A binder for this site on Immunity protein 50, from Micromonospora, has to cover a chemically mixed surface. Aromatic and aliphatic side chains lie among acidic and basic ones, spread over strands and loops, so close nonpolar contact must be combined with well-placed charges.

Target sequence: MWFMTERVDHNGLTEHSDRWLLPVGDGVVTQLRIDFAFTLVIEAWLEIRVETEFSYGVPGAECRIDPCVSAGLGPLLDRHQAEVTAVEVGKDGRLRVTFADDAVLLVEPHDQYEAFTVAGTPPSTSRRFLFVAVPGGGLAVW

Starting design, a 75-residue minibinder: MDARELRDRESAASADINGLAERFSAAGSDPEALDAKERAFDELVRRYATNEIPVSDRIRERARFLFENIVERNQ

The predicted pose of the binder on its target:
């Protein structure tokens, strides 16, 4: 069936052959959290935590940001109250967050660390989920 | 403690938790496998839920969530 390309699972997440799509629905970043990692909180139910260096910016003007270096986090402050249009969690351990102005936050797998985690309790299902980027590549799904 | 040292400590705790969860998930349903699941669960609870190893609330919540998920999967 040509139009049957994805499935919404019991957690409200859409699974493709190579990635998961989160039901963000033009959700707003309601908090930024900074410790040794950088965290986006979207609509108070979705947490995206990044522990390793990542790429951020509009295509052609990306920069590398290390969350362990607070001085480099300044460009991300504009994302408080920003609209998120897509969150894609790759089965290969990549993470892609797209904002309404076409800026992209992109995380690659790291050989030593869980480069990211994505967790939440979607309001529609009330079931908690957790994605963990596996050191060396791949994705653990809970 | 600087950010990288904190990350290394949290990463080690996460690796421990993931390893325990993997051992627990791999156990089957025969009596010896059930005993292995119980030992892995008891170790997970002891090390992190009782704060024997000083870890952040995030790591303790991770341990609790993985335990609950494993129990649900093995019902």
């Amino acid at each position: 069936m040509w139009f049957m390309t994805e499935r919404v699972d019991h957690n409200g997440l859409t699974e493709h052959s190579d990635r998961w799509l989160l039901p963000v629905g033009d959700g707003v970043v309601t908090q930024l959290r900074i410790d040794f990692a950088f965290t986006l909180v979207i609509e108070a139910w979705l947490e995206i935590r990044v522990e390793t260096e990542f790429s951020y910016g509009v295509p052609g003007a990306e920069c590398r940001i290390d969350p362990c270096v607070s001085a480099g986090l300044g460009p991300l402050l504009d994302r408080h109250q920003a609209e998120v249009t897509a969150v894609e969690v790759g089965k290969d351990g990549r993470l892609r967050v797209t904002f309404a102005d076409d800026a992209v936050l992109l995380v690659e797998p790291h050989d030593q660390y869980e480069a990211f985690t994505v967790a939440g309790t979607p309001p529609s299902t009330s079931r908690r989920f957790l994605f963990v980027a596996v050191p060396g590549g791949g994705l653990a799904v809970w | 403690m600087d950010a990288r040292e904190l990350r290394d400590r949290e990463s080690a705790a996460s690796a421990d938790i993931n390893g325990l969860a993997e051992r627990f998930s791999a156990a089957g349903s025969d009596p010896e496998a059930l005993d292995a699941k119980e030992r892995a669960f008891d170790e997970l609870v002891r090390r992190y839920a009782t704060n024997e190893i000083p870890v952040s609330d995030r790591i303790r919540e991770r341990a609790r969530f993985l335990f609950e998920n494993i129990v649900e999967r093995n019902q």

All structures and outcomes here are model predictions, not experimental results.

The binder's first helix runs past the target's Phe36, Cys68, Tyr113 and Glu114, while its third helix lies over Leu130 and Trp142. Each candidate is made from, and compared with, the reference: the best design so far, initially the starting design. Mutations are always in the binder, and a candidate replaces the reference only if it improves on it.

## Candidate 1: position 62

Arginine 62 to serine makes predicted binding much weaker. In the reference, this third-helix arginine forms a salt bridge with the target's Glu114 and rests against Leu130. Serine has neither the charge nor the reach for that role, which may be why the model cannot place the candidate with confidence.

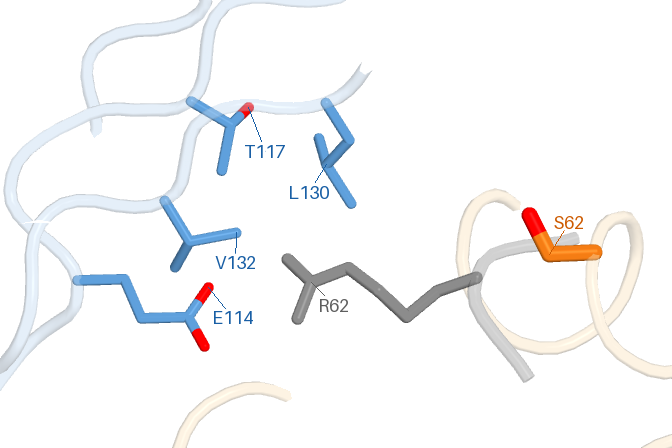
Arginine 62 to serine, overlaid on the reference pose near the target's Glu114 and Leu130, with the old side chain gray, the new one orange and target residues blue. In every panel, a dashed line is a polar contact in that particular model; the text follows the consensus of the predictions, so the two can differ.

## Candidate 2: position 6

For leucine 6 to tyrosine, the predicted effect is negative. Either side chain touches the target's Phe36 from the first helix, but with tyrosine the binder's Arg4 loses the target's Asp66 and Cys68, and its Arg7 loses Phe36. The larger ring may nudge this end of the helix out of place.

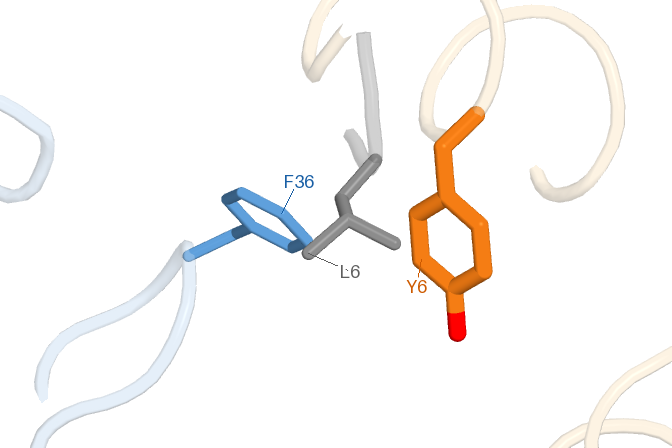
Leucine 6 to tyrosine, beside the target's Phe36.

## Candidate 3: position 61

Changing glutamate 61 to aspartate has a positive predicted effect. The glutamate, in the third helix, has no lasting contact with the target, whereas aspartate forms a salt bridge with the target's Arg128. The charge is the same, so the shorter, less flexible side chain probably holds it in a better position. Although the binder's Arg58 loses its salt bridge with the target's Glu51, this candidate becomes the reference.

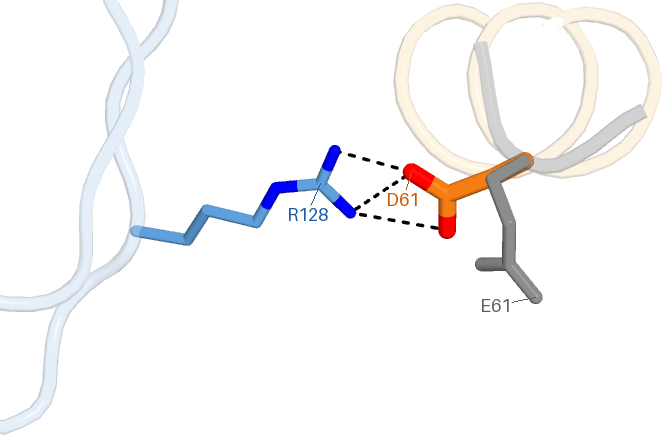
Glutamate 61 to aspartate, with the target's Arg128.

## Candidate 4: positions 8 and 65

With aspartate 8 to tyrosine and phenylalanine 65 to lysine, the binder is far less likely to bind, by the model. No reliable placement emerges. In the reference, the binder's Asp8 touches and hydrogen-bonds to the target's Tyr113, while its Phe65 nestles among Arg128, Phe129, Leu130 and Trp142. Lysine seems ill-suited to that largely nonpolar patch with an arginine at its edge, but the two mutations cannot be judged separately.

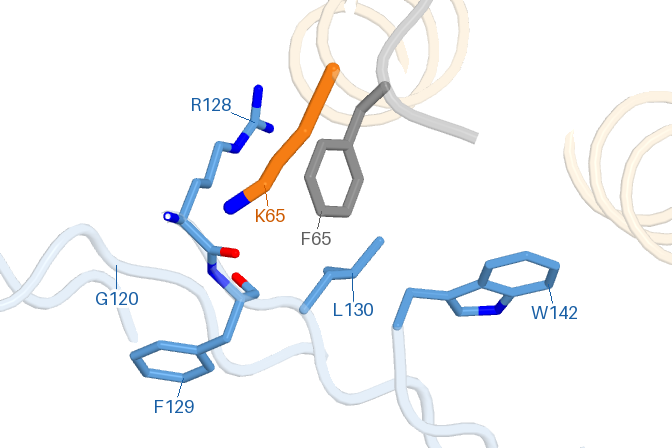
Phenylalanine 65 to lysine, overlaid on the reference pose among the target's Arg128, Phe129, Leu130 and Trp142.

## Candidate 5: position 62

Arginine 62 to glutamate has a strongly negative predicted effect. The model finds no convincing arrangement of the complex. The mutation puts an acid where arginine pairs with the target's Glu114 and leans on Leu130, so charge repulsion plausibly adds to the loss of those contacts.

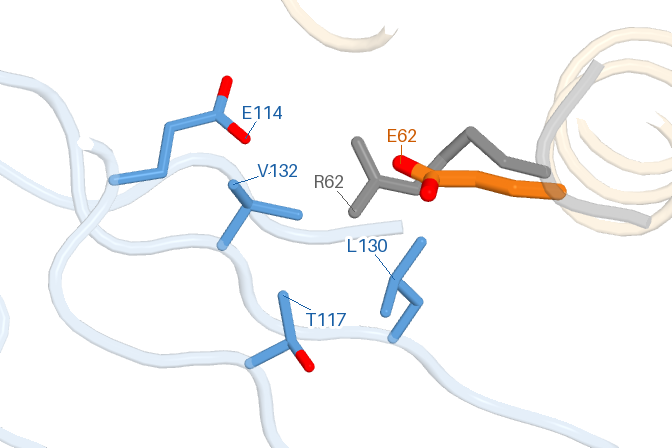
Arginine 62 to glutamate, near the target's Glu114 and Leu130.

## Candidate 6: positions 14 and 66

Predicted binding is much weaker after serine 14 to tyrosine together with leucine 66 to serine. The reference's Ser14 only grazes the target's Glu114, and its Leu66 lies against the target's Trp142. Tyrosine could crowd the first site, and serine offers little nonpolar surface at the second. With no trustworthy model of the bound state, either or both may be responsible.

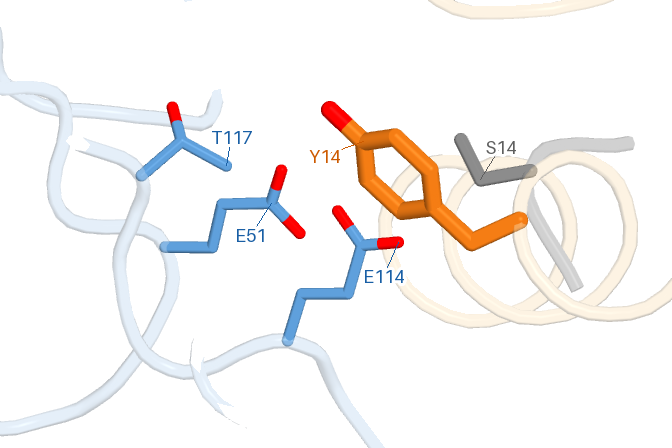
Serine 14 to tyrosine, overlaid on the reference pose near the target's Glu51, Glu114 and Thr117.

## Candidate 7: position 10

Glutamate 10 to leucine leaves the binder far less likely to bind, by the model. The glutamate sits against the target's Phe36, a ring that might seem to suit leucine, yet the candidate cannot be positioned reliably. The contacts do not explain this result.

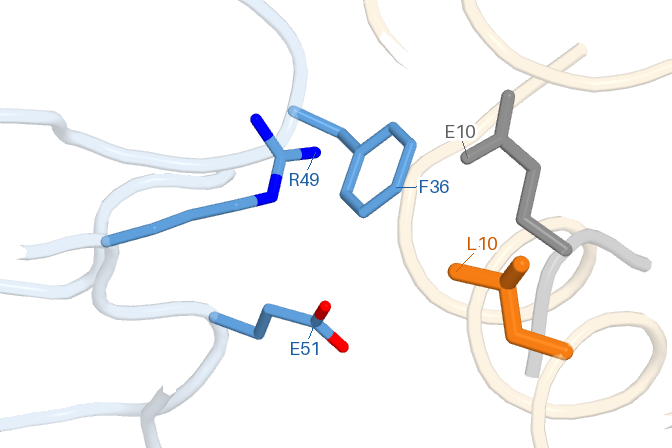
Glutamate 10 to leucine, overlaid on the reference pose near the target's Phe36, Arg49 and Glu51.

## Candidate 8: position 11

The predicted effect of serine 11 to leucine is strongly negative. Leucine still touches the target's Tyr113, as serine does. Earlier in the helix, however, the binder's Ala3 loses the target's Phe36 and Cys68, and its Arg4 loses the salt bridge with Asp66. Extra bulk against Tyr113 may lever the start of the helix away.

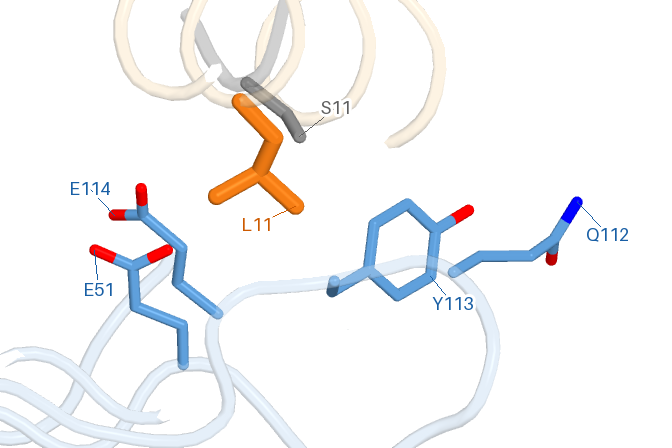
Serine 11 to leucine, with the target's Glu51, Gln112, Tyr113 and Glu114.

## Candidate 9: position 62

When the mutation is arginine 62 to lysine, predicted binding is much weaker. Lysine keeps both the salt bridge with the target's Glu114 and the contact with Leu130. The binder even gains a hydrogen bond from Ser14 to Glu114 and a salt bridge from Arg58 to the target's Glu51, so the contacts do not account for the drop. Since serine and glutamate also fare badly here, the site may need arginine's broad, flat guanidinium group as well as its charge.

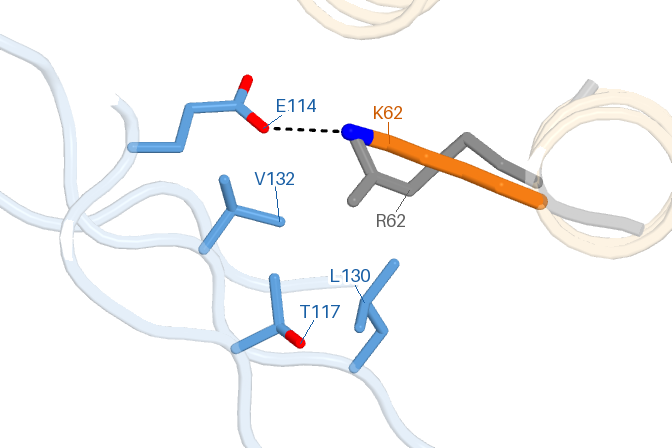
Arginine 62 to lysine, near the target's Glu114 and Leu130.

## Candidate 10: positions 7 and 73

Arginine 7 to alanine, combined with arginine 73 to isoleucine, has a large negative predicted effect. In the reference, the binder's Arg7 lies among the target's Phe36, Glu51, Cys68 and Tyr113 and hydrogen-bonds to the Glu51 backbone. Its Arg73 touches the target's Trp142 and hydrogen-bonds to the Val141 backbone. Neither new side chain can donate a hydrogen bond, and the placement becomes uncertain, though each mutation's share is unknown.

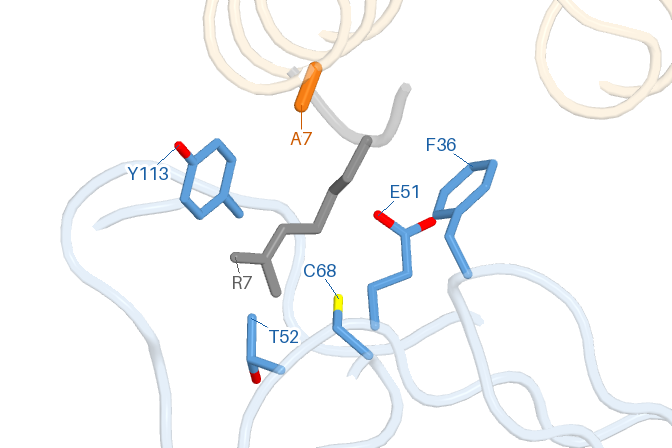
Arginine 7 to alanine, among the target's Phe36, Glu51, Cys68 and Tyr113.

## Candidate 11: position 7

By the model, arginine 7 to tyrosine makes the design far less likely to bind. Tyrosine preserves the contacts with the target's Phe36, Glu51 and Tyr113, including the backbone hydrogen bond, but misses Cys68. The binder's Ala3 and Arg4 also leave Cys68, and Arg4 parts from Asp66, although Ser14 gains a hydrogen bond to Glu114. A rigid, neutral ring apparently seats the helix less well than a flexible, charged arginine.

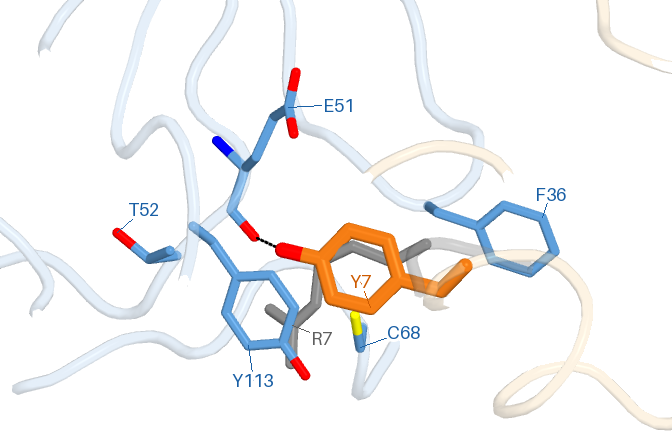
Arginine 7 to tyrosine, among the target's Phe36, Glu51, Cys68 and Tyr113.

## Candidate 12: positions 6 and 7

Pairing leucine 6 to isoleucine with arginine 7 to tyrosine gives much weaker predicted binding. Isoleucine maintains the contact with the target's Phe36, but tyrosine now touches only that ring, and the start of the helix again loses Cys68 and Asp66. New links from the binder's Ser14 to the target's Glu114, and from Arg58 to Glu51, do not compensate. The tyrosine is very costly by itself, so isoleucine's own effect is unclear.

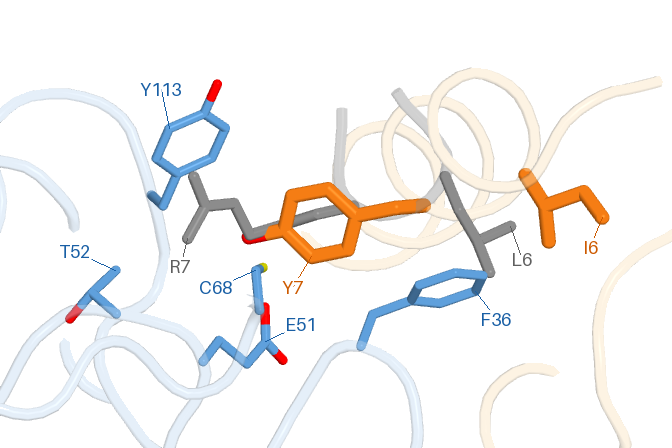
Leucine 6 to isoleucine and arginine 7 to tyrosine, with the target's Phe36, Glu51, Cys68 and Tyr113.

## Candidate 13: position 7

Arginine 7 to leucine is strongly negative in its predicted effect. The model settles on no dependable bound position. Leucine is nonpolar enough for the target's Phe36 and Tyr113, but its side chain cannot hydrogen-bond to the Glu51 backbone. Taken with tyrosine, which can, this suggests that the site wants arginine's length, charge and hydrogen bonding together.

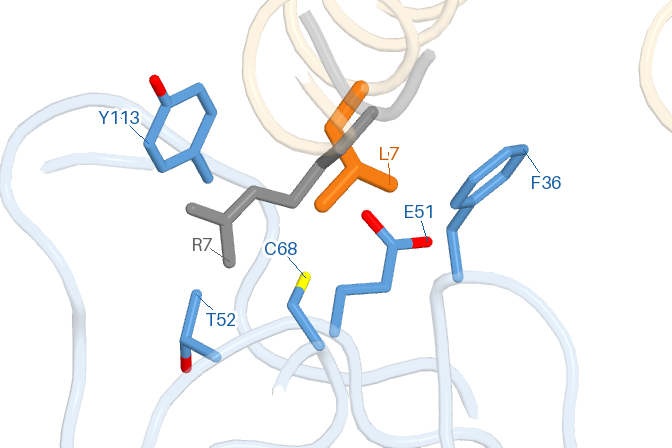
Arginine 7 to leucine, among the target's Phe36, Glu51, Cys68 and Tyr113.

## Candidate 14: positions 14 and 51

Serine 14 to arginine, along with asparagine 51 to aspartate, makes predicted binding stronger. Where serine hardly reaches the target's Glu114, arginine lies against it and forms salt bridges with both it and the target's Glu51. The binder's Glu10 also ends up near that Glu51, a possible source of repulsion. The binder's own position 51, in a loop, makes no persistent target contact before or after. The arginine is thus the likelier cause, though it is not tested alone, and both mutations enter the reference.

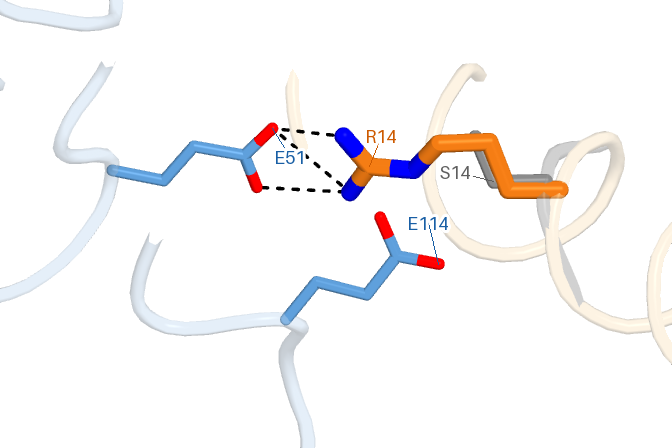
Serine 14 to arginine, with the target's Glu51 and Glu114.

## Candidate 15: position 21

Alanine 21 to methionine leaves the design less likely to bind, by the model. The small first-helix alanine touches the target's Trp142, while methionine makes no stable contact with the target. The longer side chain may not fit beside the indole ring, and a contact gained between the binder's Ile70 and Trp142 does not make up the difference.

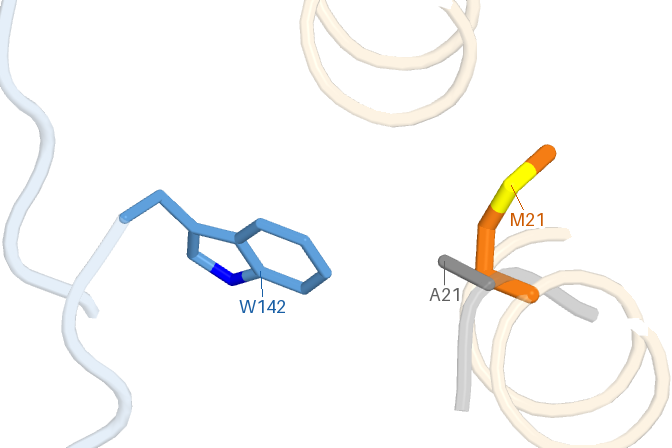
Alanine 21 to methionine, beside the target's Trp142.

## Candidate 16: positions 21 and 52

The predicted effect is negative for alanine 21 to methionine plus glutamate 52 to aspartate. Position 21 again loses the target's Trp142, and the binder's Asn18 gives up its hydrogen bond to Glu114. Neither acid at the binder's loop position 52 engages the target steadily. Methionine alone is already unfavorable and could explain the result.

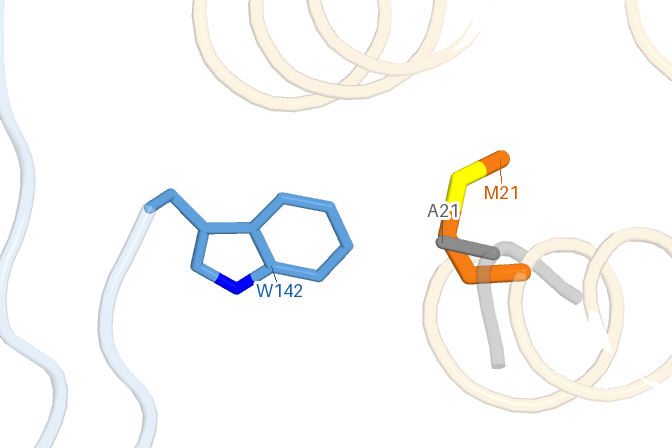
Alanine 21 to methionine in this double mutant, with the target's Trp142.

## Candidate 17: positions 14 and 58

With arginine 14 to lysine and arginine 58 to valine, predicted binding is essentially unchanged. Lysine reproduces the salt bridges with the target's Glu51 and Glu114. The reference's Arg58 pairs with the target's Asp35 but also presses against the like-charged Arg49, whereas valine only brushes Arg49. Losing an attraction and a repulsion may roughly cancel, although the mutations are not separated. The reference stays as it is.

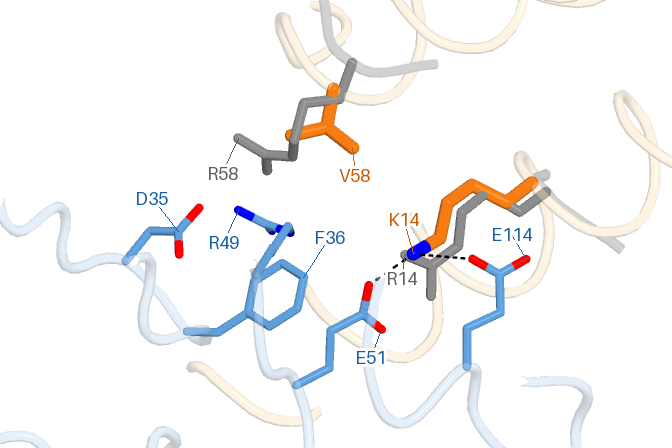
Arginine 14 to lysine and arginine 58 to valine, with the target's Asp35, Arg49, Glu51 and Glu114.

## The resulting design

The best design is candidate 14, carrying glutamate 61 to aspartate, serine 14 to arginine and asparagine 51 to aspartate. Its predicted binding is much stronger than that of the starting design, and the model is confident in its interface.

Final sequence: MDARELRDRESAARADINGLAERFSAAGSDPEALDAKERAFDELVRRYATDEIPVSDRIRDRARFLFENIVERNQ

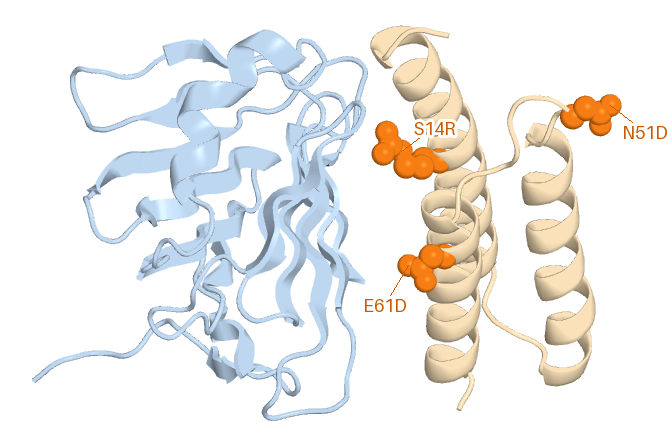
The final complex, with the target pale blue, the binder pale orange and side chains that differ from the start shown as orange spheres.

## What this target wants

The predictions favor arginine at binder position 7, among the target's Phe36, Cys68, Tyr113 and the Glu51 backbone, and at position 62, against Glu114 and Leu130. Every replacement tried at either is very costly, even lysine at 62. They also favor aspartate at 61, facing the target's Arg128, and probably a long basic side chain at 14, where arginine or lysine can bridge the target's Glu51 and Glu114.

The binder's Phe65, Leu66 and Arg73 cover the target's Trp142, and its Asp8 hydrogen-bonds to Tyr113. These nonpolar and hydrogen-bonding contacts look worth keeping, although the evidence comes only from paired mutations. The binder's Arg58 appears more negotiable.

Along the first helix, the predictions favor small residues at 11 and 21, leucine over tyrosine at 6, and glutamate over leucine at 10. The changes to avoid are those that add bulk at the small positions, remove Arg7 or Arg62, or pull the start of that helix away from the target's Asp66 and Cys68.